Designing a minibinder against a DUF1707 domain-containing protein

The surface covered by the binder was mostly helical, with hydrophobic side chains set among acidic and basic ones and loops at its edges. It belonged to a DUF1707 domain-containing protein from Actinomycetes, and a 72-residue minibinder met it with a β-sheet and a C-terminal tail. All structures and binding outcomes here were computed, and none was measured in the laboratory.

Target sequence: MLAMSDDLPDLRASHGDRDRVVDALRIAAGEGRLDAEELDTRLERALAARTLRELAGLTADLWPAADDVLVLEQGGGKYVKDGHWRVPGRIRLRTQHARVTLDFTHAVITASVLRIDAEMVHSKLLIVGAPGIVTNADGLNRTYSKVKLHSRDAAADPLLRIELVGALVHAKVIERRPRR

Starting binder: SLDLILRAYIRFANGSFRKAEMTLGEAIELVREHPGAVIYARVADPEIPAYLIIKTDEDGRLILKIRKAPPD

This is the structural model for those sequences.
Amino acid sequence: MLAMSDDLPDLRASHGDRDRVVDALRIAAGEGRLDAEELDTRLERALAARTLRELAGLTADLWPAADDVLVLEQGGGKYVKDGHWRVPGRIRLRTQHARVTLDFTHAVITASVLRIDAEMVHSKLLIVGAPGIVTNADGLNRTYSKVKLHSRDAAADPLLRIELVGALVHAKVIERRPRR
Amino acid sequence: SLDLILRAYIRFANGSFRKAEMTLGEAIELVREHPGAVIYARVADPEIPAYLIIKTDEDGRLILKIRKAPPD
Repeated sequence: MLAMSDDLPDLRASHGDRDRVVDALRIAAGEGRLDAEELDTRLERALAARTLRELAGLTADLWPAADDVLVLEQGGGKYVKDGHWRVPGRIRLRTQHARVTLDFTHAVITASVLRIDAEMVHSKLLIVGAPGIVTNADGLNRTYSKVKLHSRDAAADPLLRIELVGALVHAKVIERRPRR
Repeated sequence: SLDLILRAYIRFANGSFRKAEMTLGEAIELVREHPGAVIYARVADPEIPAYLIIKTDEDGRLILKIRKAPPD
């Protein structure tokens, strides 16, 4: 049988998690994926949701998995993605001597998984996380590199799972809590 | 109390959607002035764990649902 979740509690949702789902539902309706009646039903469920599993269920059928790719190729300098950016299914990150910030604090989360294919040399990736977002870096091959994450928690059904894969050479991947 | 501050999401009948902070009194006035609008709101005061759904029915009568909000 699949991994049992009966020994692991469902991760409780925050108001930030609820707000992110409300925003995703609004976008889906604006794209014609929900009519007004279904939008209203899901909005009420989002306000009442206690767990990340409940919230994930409200958006699970709205977009195809992993079809959009954001390509970030950065040589030197600084790149920041913040505000209400829509999180793609995949980011292809190729950097040399660069600093990249991905800030999920106000991000619009429309899928349950983000895959980041990272090829970083002399570079830093800063992930500003949020409640309900977990990051897995087991797929990173590290050479003279540091990975500092605090979201290895065993969430049964996070709102977003970030899967980092690829190679780091003289690079850093740092995850921290949202700034104000 | 009509002075209760809400963090509100307003869905208008035409499908437009807005976020706003407003009082309960303002929210009630808004749905009465905009037939078909529905407000989904959480009370801003963290000491009051409530969410509200505010709308009017087909006859223009106020419908106000108040429920216990899940914790932050």

Each round edited the binder and was compared with the best design so far, initially this starting sequence.

1. Changing alanine 41 to valine, leucine 52 to phenylalanine and lysine 65 to histidine was computed to be unfavorable. Of these strand residues, only Lys65 had made a firm contact, a salt bridge to the target's Glu44. Shorter, mostly neutral histidine would replace it poorly, but no reliable pose emerged to confirm this. The edits were dropped.

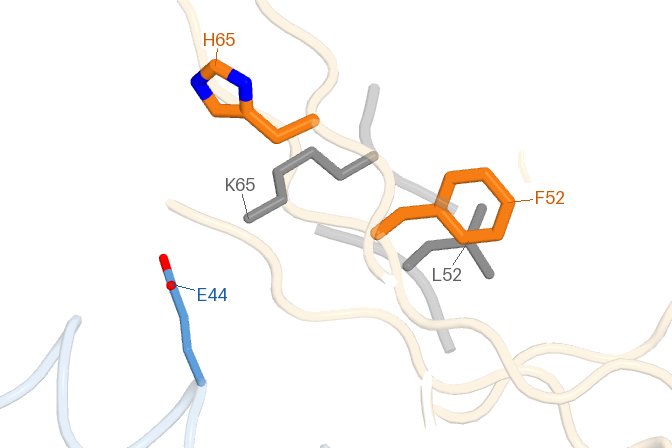
Lysine 65 to histidine and leucine 52 to phenylalanine, with target Glu44; old side chains are gray, new ones orange and target residues blue. Here and below, any dashes link polar atoms that lie close in one sampled model; the description keeps to bonds found in a majority of the models.

2. Tyrosine 40 to histidine, arginine 42 to phenylalanine and proline 70 to serine were together computed to be strongly unfavorable, and were discarded. On the third strand, Tyr40 had hydrogen-bonded to target Asp40 and Arg42 had paired with target Asp19. In the tail, Pro70 had rested against target Arg18 and Ala48 through Arg50. The variant's placement was uncertain, leaving the cause open.

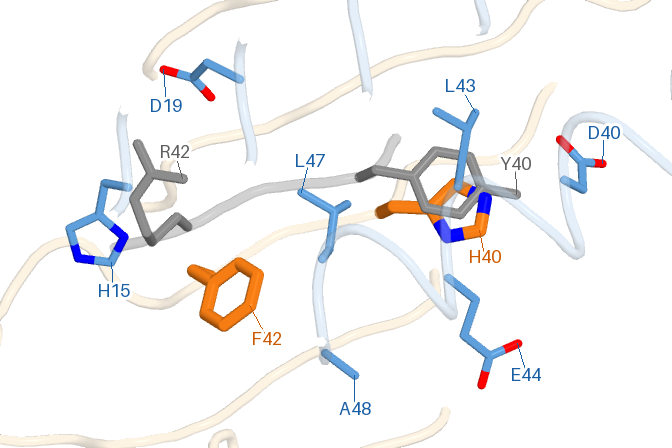
Tyrosine 40 to histidine and arginine 42 to phenylalanine, with target His15, Asp19, Asp40 and Leu43.

3. The combination of phenylalanine 17 to leucine, tyrosine 40 to histidine and aspartate 72 to asparagine was computed to be favorable. Leu17, on the second strand, still touched target Arg26 and Leu43 but lost Val22. His40 kept a hydrogen bond to target Asp40 while giving up Leu47, and terminal Asn72 preserved the bond to target His15's backbone. These largely retained contacts did not explain the gain. All three edits were carried forward.

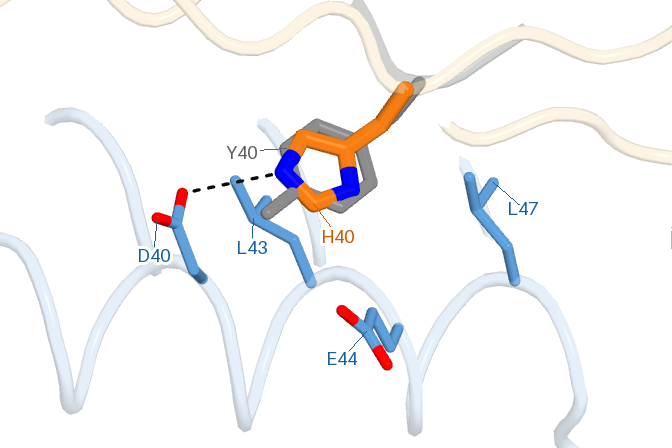
Tyrosine 40 to histidine, with target Asp40, Leu43, Glu44 and Leu47.

4. Leucine 17 to phenylalanine, tyrosine 51 to arginine, isoleucine 53 to valine and asparagine 72 to aspartate were computed to be about neutral. Phe17 exchanged target Leu43 for Val22. On the fourth strand, Arg51 added a salt bridge to target Glu44, which Val53 still touched. Asp72 traded the backbone bond to target His15 for a salt bridge with Arg18. Gains and losses may have cancelled, and nothing was kept.

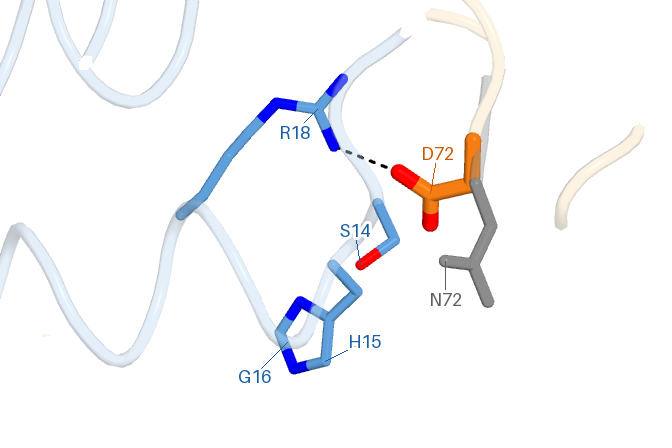
Asparagine 72 to aspartate, with target Ser14, His15 and Arg18.

5. Editing leucine 17 to phenylalanine, histidine 34 to asparagine and arginine 42 to tyrosine was computed to be highly unfavorable. Tyr42 gave up arginine's pairing with target Asp19 and hydrogen-bonded to Arg18 and the Leu47 backbone, while binder Lys19 engaged target Asp19 and Asp23. Phe17 regained target Val22, and loop position 34 stayed off the interface. Binder Pro71 lost its backbone bond to target Arg18, one possible cost. The set was rejected.

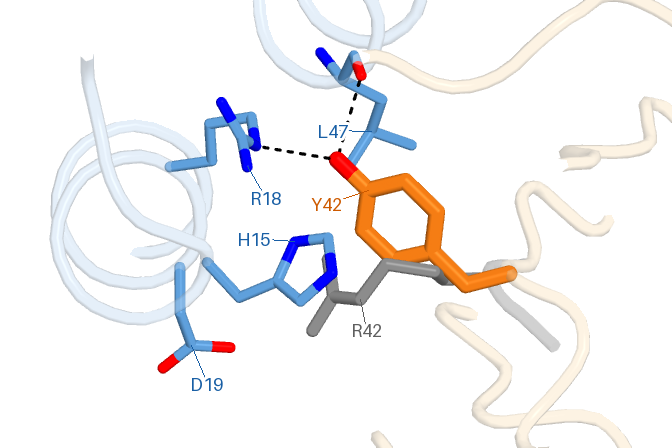
Arginine 42 to tyrosine, with target His15, Arg18, Asp19 and Leu47.

6. Tyrosine 9 to lysine, leucine 17 to isoleucine, proline 70 to leucine and proline 71 to glycine were computed to be very unfavorable and were abandoned. Tyr9, on the first strand, had hydrogen-bonded to target Asp19 and covered Val22, and both prolines had met target Arg18. Replacing them may have loosened the tail, though the complex could not be modelled with confidence.

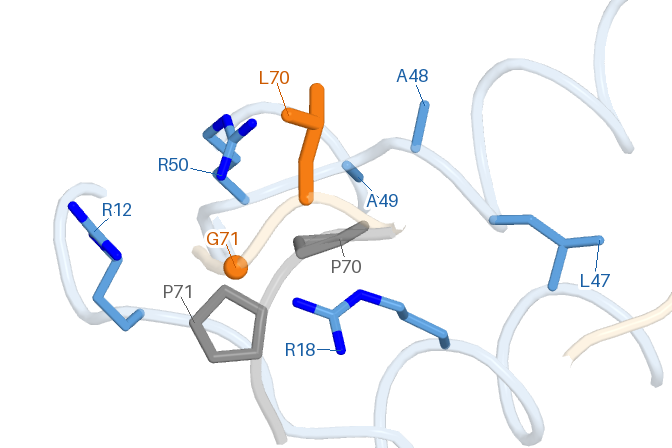
Proline 70 to leucine and proline 71 to glycine, overlaid on the earlier pose, with target Arg18, Ala48 and Arg50.

7. Together, leucine 17 to phenylalanine, alanine 20 to valine, arginine 42 to tyrosine and tyrosine 51 to arginine were computed to be favorable, giving a new best design so far. Phe17 lay against target Val22 and Arg26, Tyr42 against His15 and Leu47, and Arg51, like its predecessor, against Leu47 and Ala48. Binder Lys19 again paired with target Asp19 and Asp23. Round 5 had shared the edits at 17 and 42, so their value apparently depended on context. Val20 made no steady contact but, being β-branched, may have supported its strand.

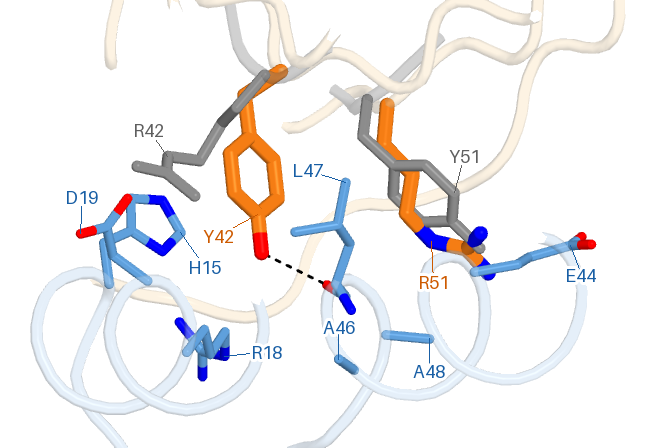
Arginine 42 to tyrosine and tyrosine 51 to arginine, with target His15, Asp19, Leu47 and Ala48.

8. Changing tyrosine 9 to isoleucine, lysine 19 to asparagine, histidine 40 to leucine and asparagine 72 to glutamine was computed to be strongly unfavorable. The first three edits removed groups that had bonded to target Asp19, Asp23 and Asp40, and the fourth lengthened the residue at target His15. Unpartnered carboxylates were a plausible penalty, although no dependable pose was found. None was retained.

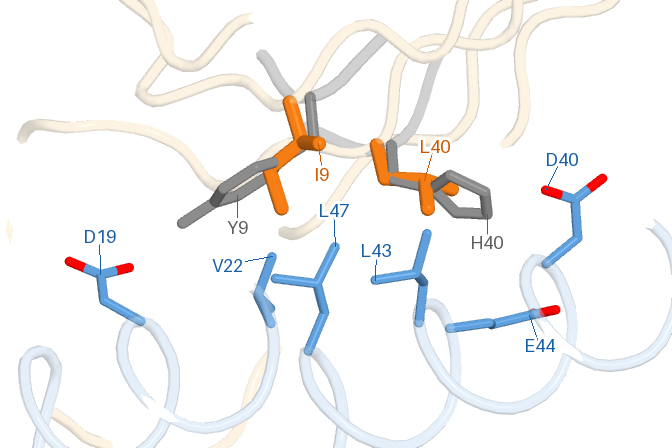
Histidine 40 to leucine and tyrosine 9 to isoleucine, with target Asp19, Val22, Asp40 and Leu43.

9. Tyrosine 9 to phenylalanine, phenylalanine 17 to isoleucine, proline 70 to isoleucine and proline 71 to lysine were computed to be markedly unfavorable and were set aside. Lacking a hydroxyl, Phe9 lost the bond to target Asp19. Ile70 touched only target Arg50, and the backbone at 71 switched from target Arg18 to Arg12. These losses probably outweighed Ile17's added reach to target Leu39 and Leu43.

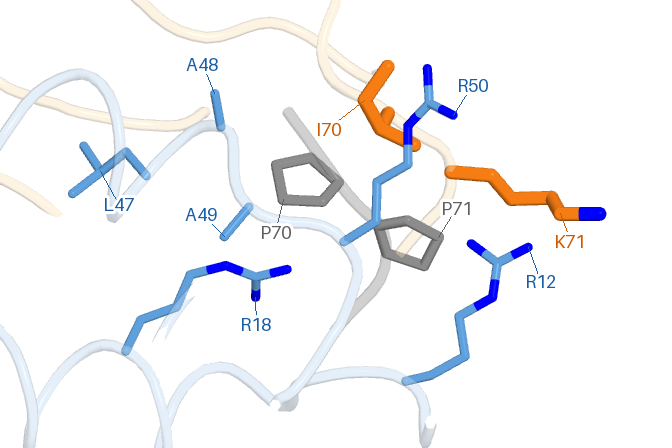
Proline 70 to isoleucine and proline 71 to lysine, with target Arg12, Arg18, Ala48 and Arg50.

10. Reverting histidine 40 to tyrosine, arginine 51 to tyrosine and asparagine 72 to aspartate was computed to be highly unfavorable. Tyr40 still bonded to target Asp40, and Tyr51 still covered target Leu47 and Ala48, but Asp72 lost the bond to target His15 and only grazed it. Round 4 had tolerated aspartate there, so it could not simply be blamed. The best design so far stood.

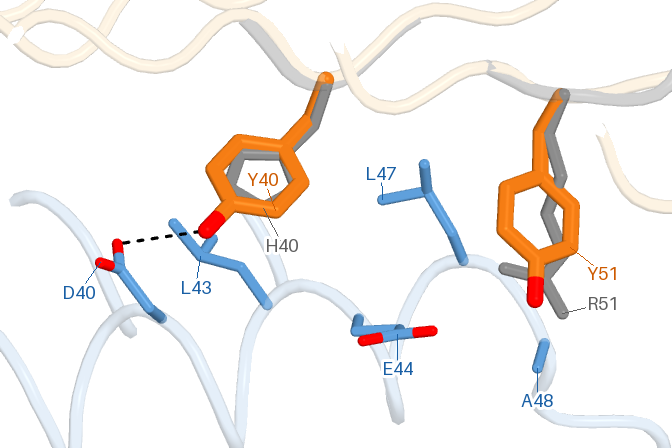
Histidine 40 to tyrosine and arginine 51 to tyrosine, the old binder overlaid on the new pose, with target Asp40, Glu44 and Leu47.

11. Phenylalanine 17 to tyrosine, histidine 40 to phenylalanine and asparagine 72 to glutamine were likewise computed to be very unfavorable. Tyr17 kept phenylalanine's contacts. Phe40 lay against target Asp40 without being able to hydrogen-bond to it, and Gln72 touched target His15 but lost the backbone bond. Contact without polar pairing seemed insufficient, and the edits were dropped.

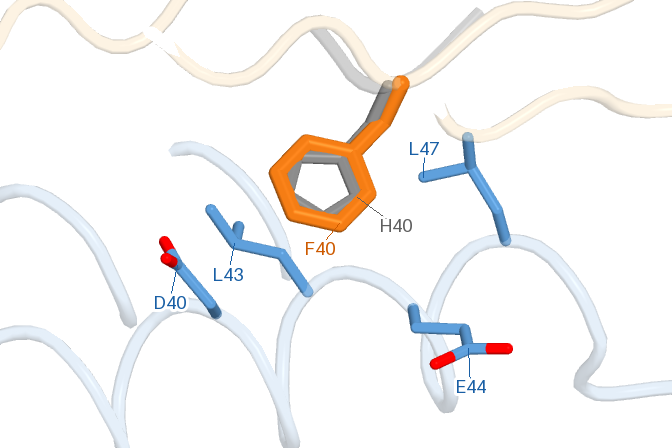
Histidine 40 to phenylalanine, with target Asp40, Leu43 and Glu44.

12. Editing arginine 7 to threonine, valine 38 to tyrosine and asparagine 72 to leucine was computed to be strongly unfavorable. Arg7, on the first strand, had made no steady contact. Tyrosine may have crowded target Asp40, where the smaller Val38 had sat, and leucine offered target His15 no polar side chain. Without a trustworthy pose these remained conjectures, and the variant was discarded.

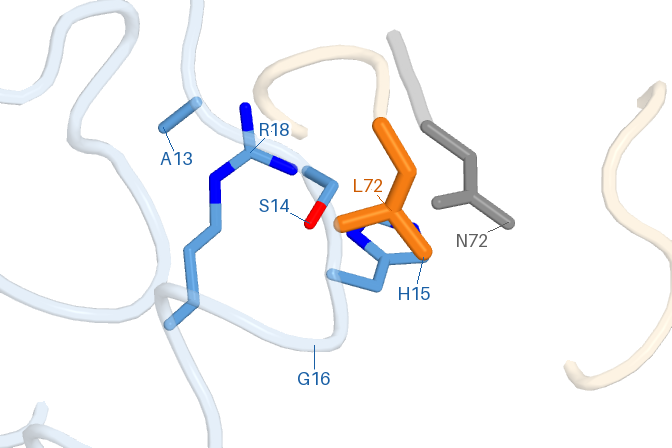
Asparagine 72 to leucine, overlaid on the earlier pose, with target Ser14, His15 and Arg18.

13. Phenylalanine 17 to tyrosine, tyrosine 42 to arginine and arginine 51 to tyrosine were computed to be markedly unfavorable and were not kept. Tyr42 and Arg51 had both rested on target Leu47, and Phe17 beside target Val22. Although the starting design had accommodated Arg42 and Tyr51, this variant could not be placed reliably, so contacts offered no explanation.

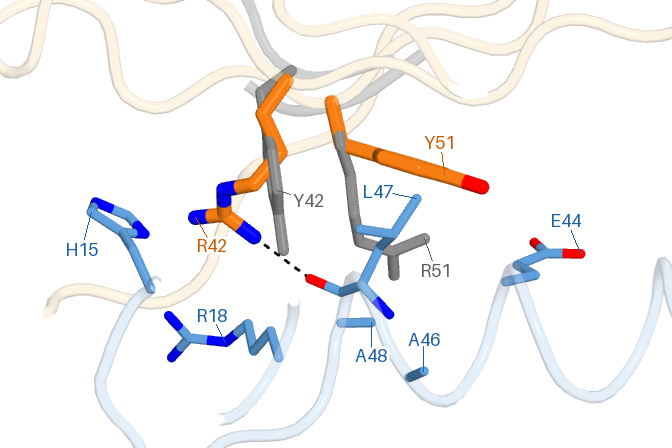
Tyrosine 42 to arginine and arginine 51 to tyrosine, with target His15, Glu44, Leu47 and Ala48.

14. Changing proline 49 to leucine, leucine 52 to phenylalanine and isoleucine 53 to valine was computed to be favorable, and all were adopted. Loop position 49 and strand position 52 stayed off the interface, while Val53 kept isoleucine's contact with target Glu44. Binder His40 and Lys65 regained that glutamate, and Tyr42 left target Leu47. The sheet may have settled better around Glu44, but no single edit could be credited.

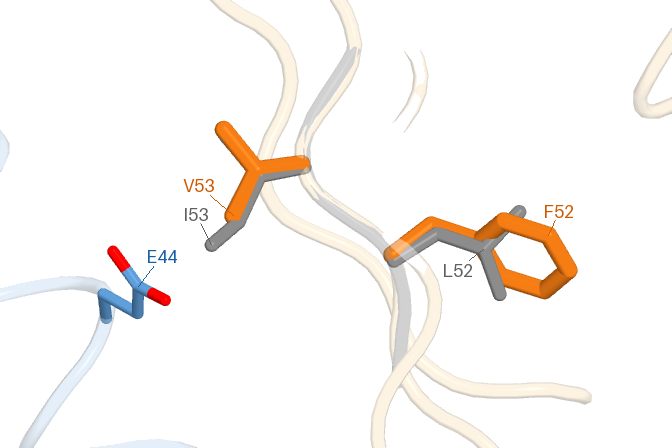
Isoleucine 53 to valine and leucine 52 to phenylalanine, the old binder overlaid on the new pose, with target Glu44.

15. Serine 16 to glycine, glutamate 29 to arginine and leucine 64 to isoleucine were computed to be essentially neutral. These positions, on the second strand, the helix and the fifth strand, had no lasting target contact before or after. Binder Tyr42 picked up target Arg18 and Leu47 without evident benefit, and the edits were left behind.

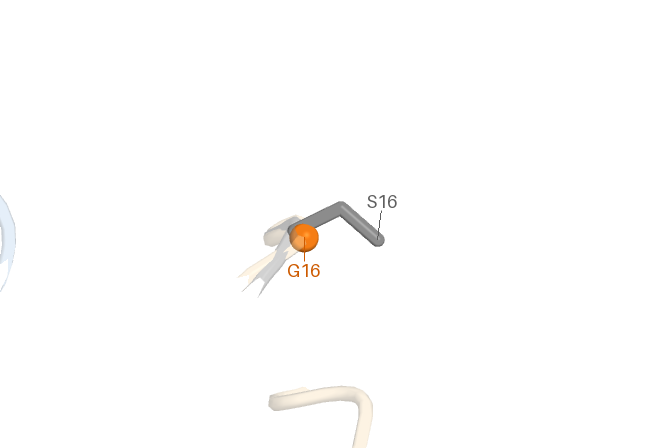
Serine 16 to glycine, with no target residue near enough to be drawn.

The best design overall came from round 14 and built on rounds 3 and 7. It was predicted to bind far better than the start, with a confidently modelled interface.

Final binder: SLDLILRAYIRFANGSFRKVEMTLGEAIELVREHPGAVIHAYVADPEILARFVIKTDEDGRLILKIRKAPPN

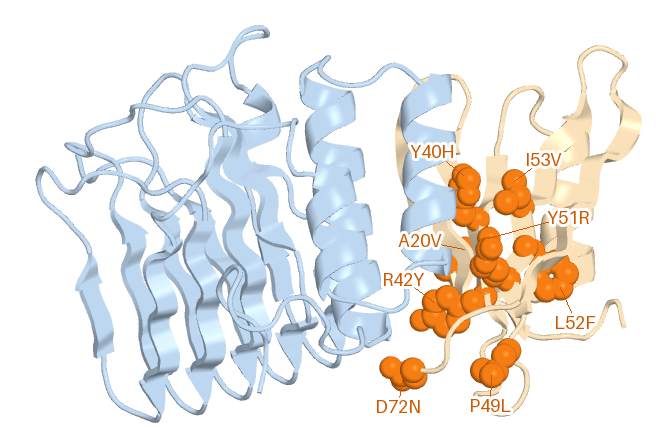
The final complex, with the target pale blue, the binder pale orange and side chains that differ from the start as orange spheres.

Because edits always came in groups, the preferences for single positions remained inferences. The predictions favored hydrogen-bond donors and positive charges facing the target's acids: binder Tyr9 at Asp19, Lys19 at Asp19 and Asp23, Arg11 and His40 at Asp40, and Arg51 and Lys65 at Glu44. They favored aromatic rings alongside, with binder Tyr9 over target Val22 and Leu47, Phe17 against Val22 and Arg26, and Tyr42 against His15, plus compact valines at binder positions 38 and 53. In the tail, they favored rigid Pro70 and Pro71 at target Arg18, and a short polar residue at 72, preferably asparagine, by target His15. They argued against removing the donors at binder positions 9 and 40, replacing the tail prolines, or putting glutamine or leucine at 72.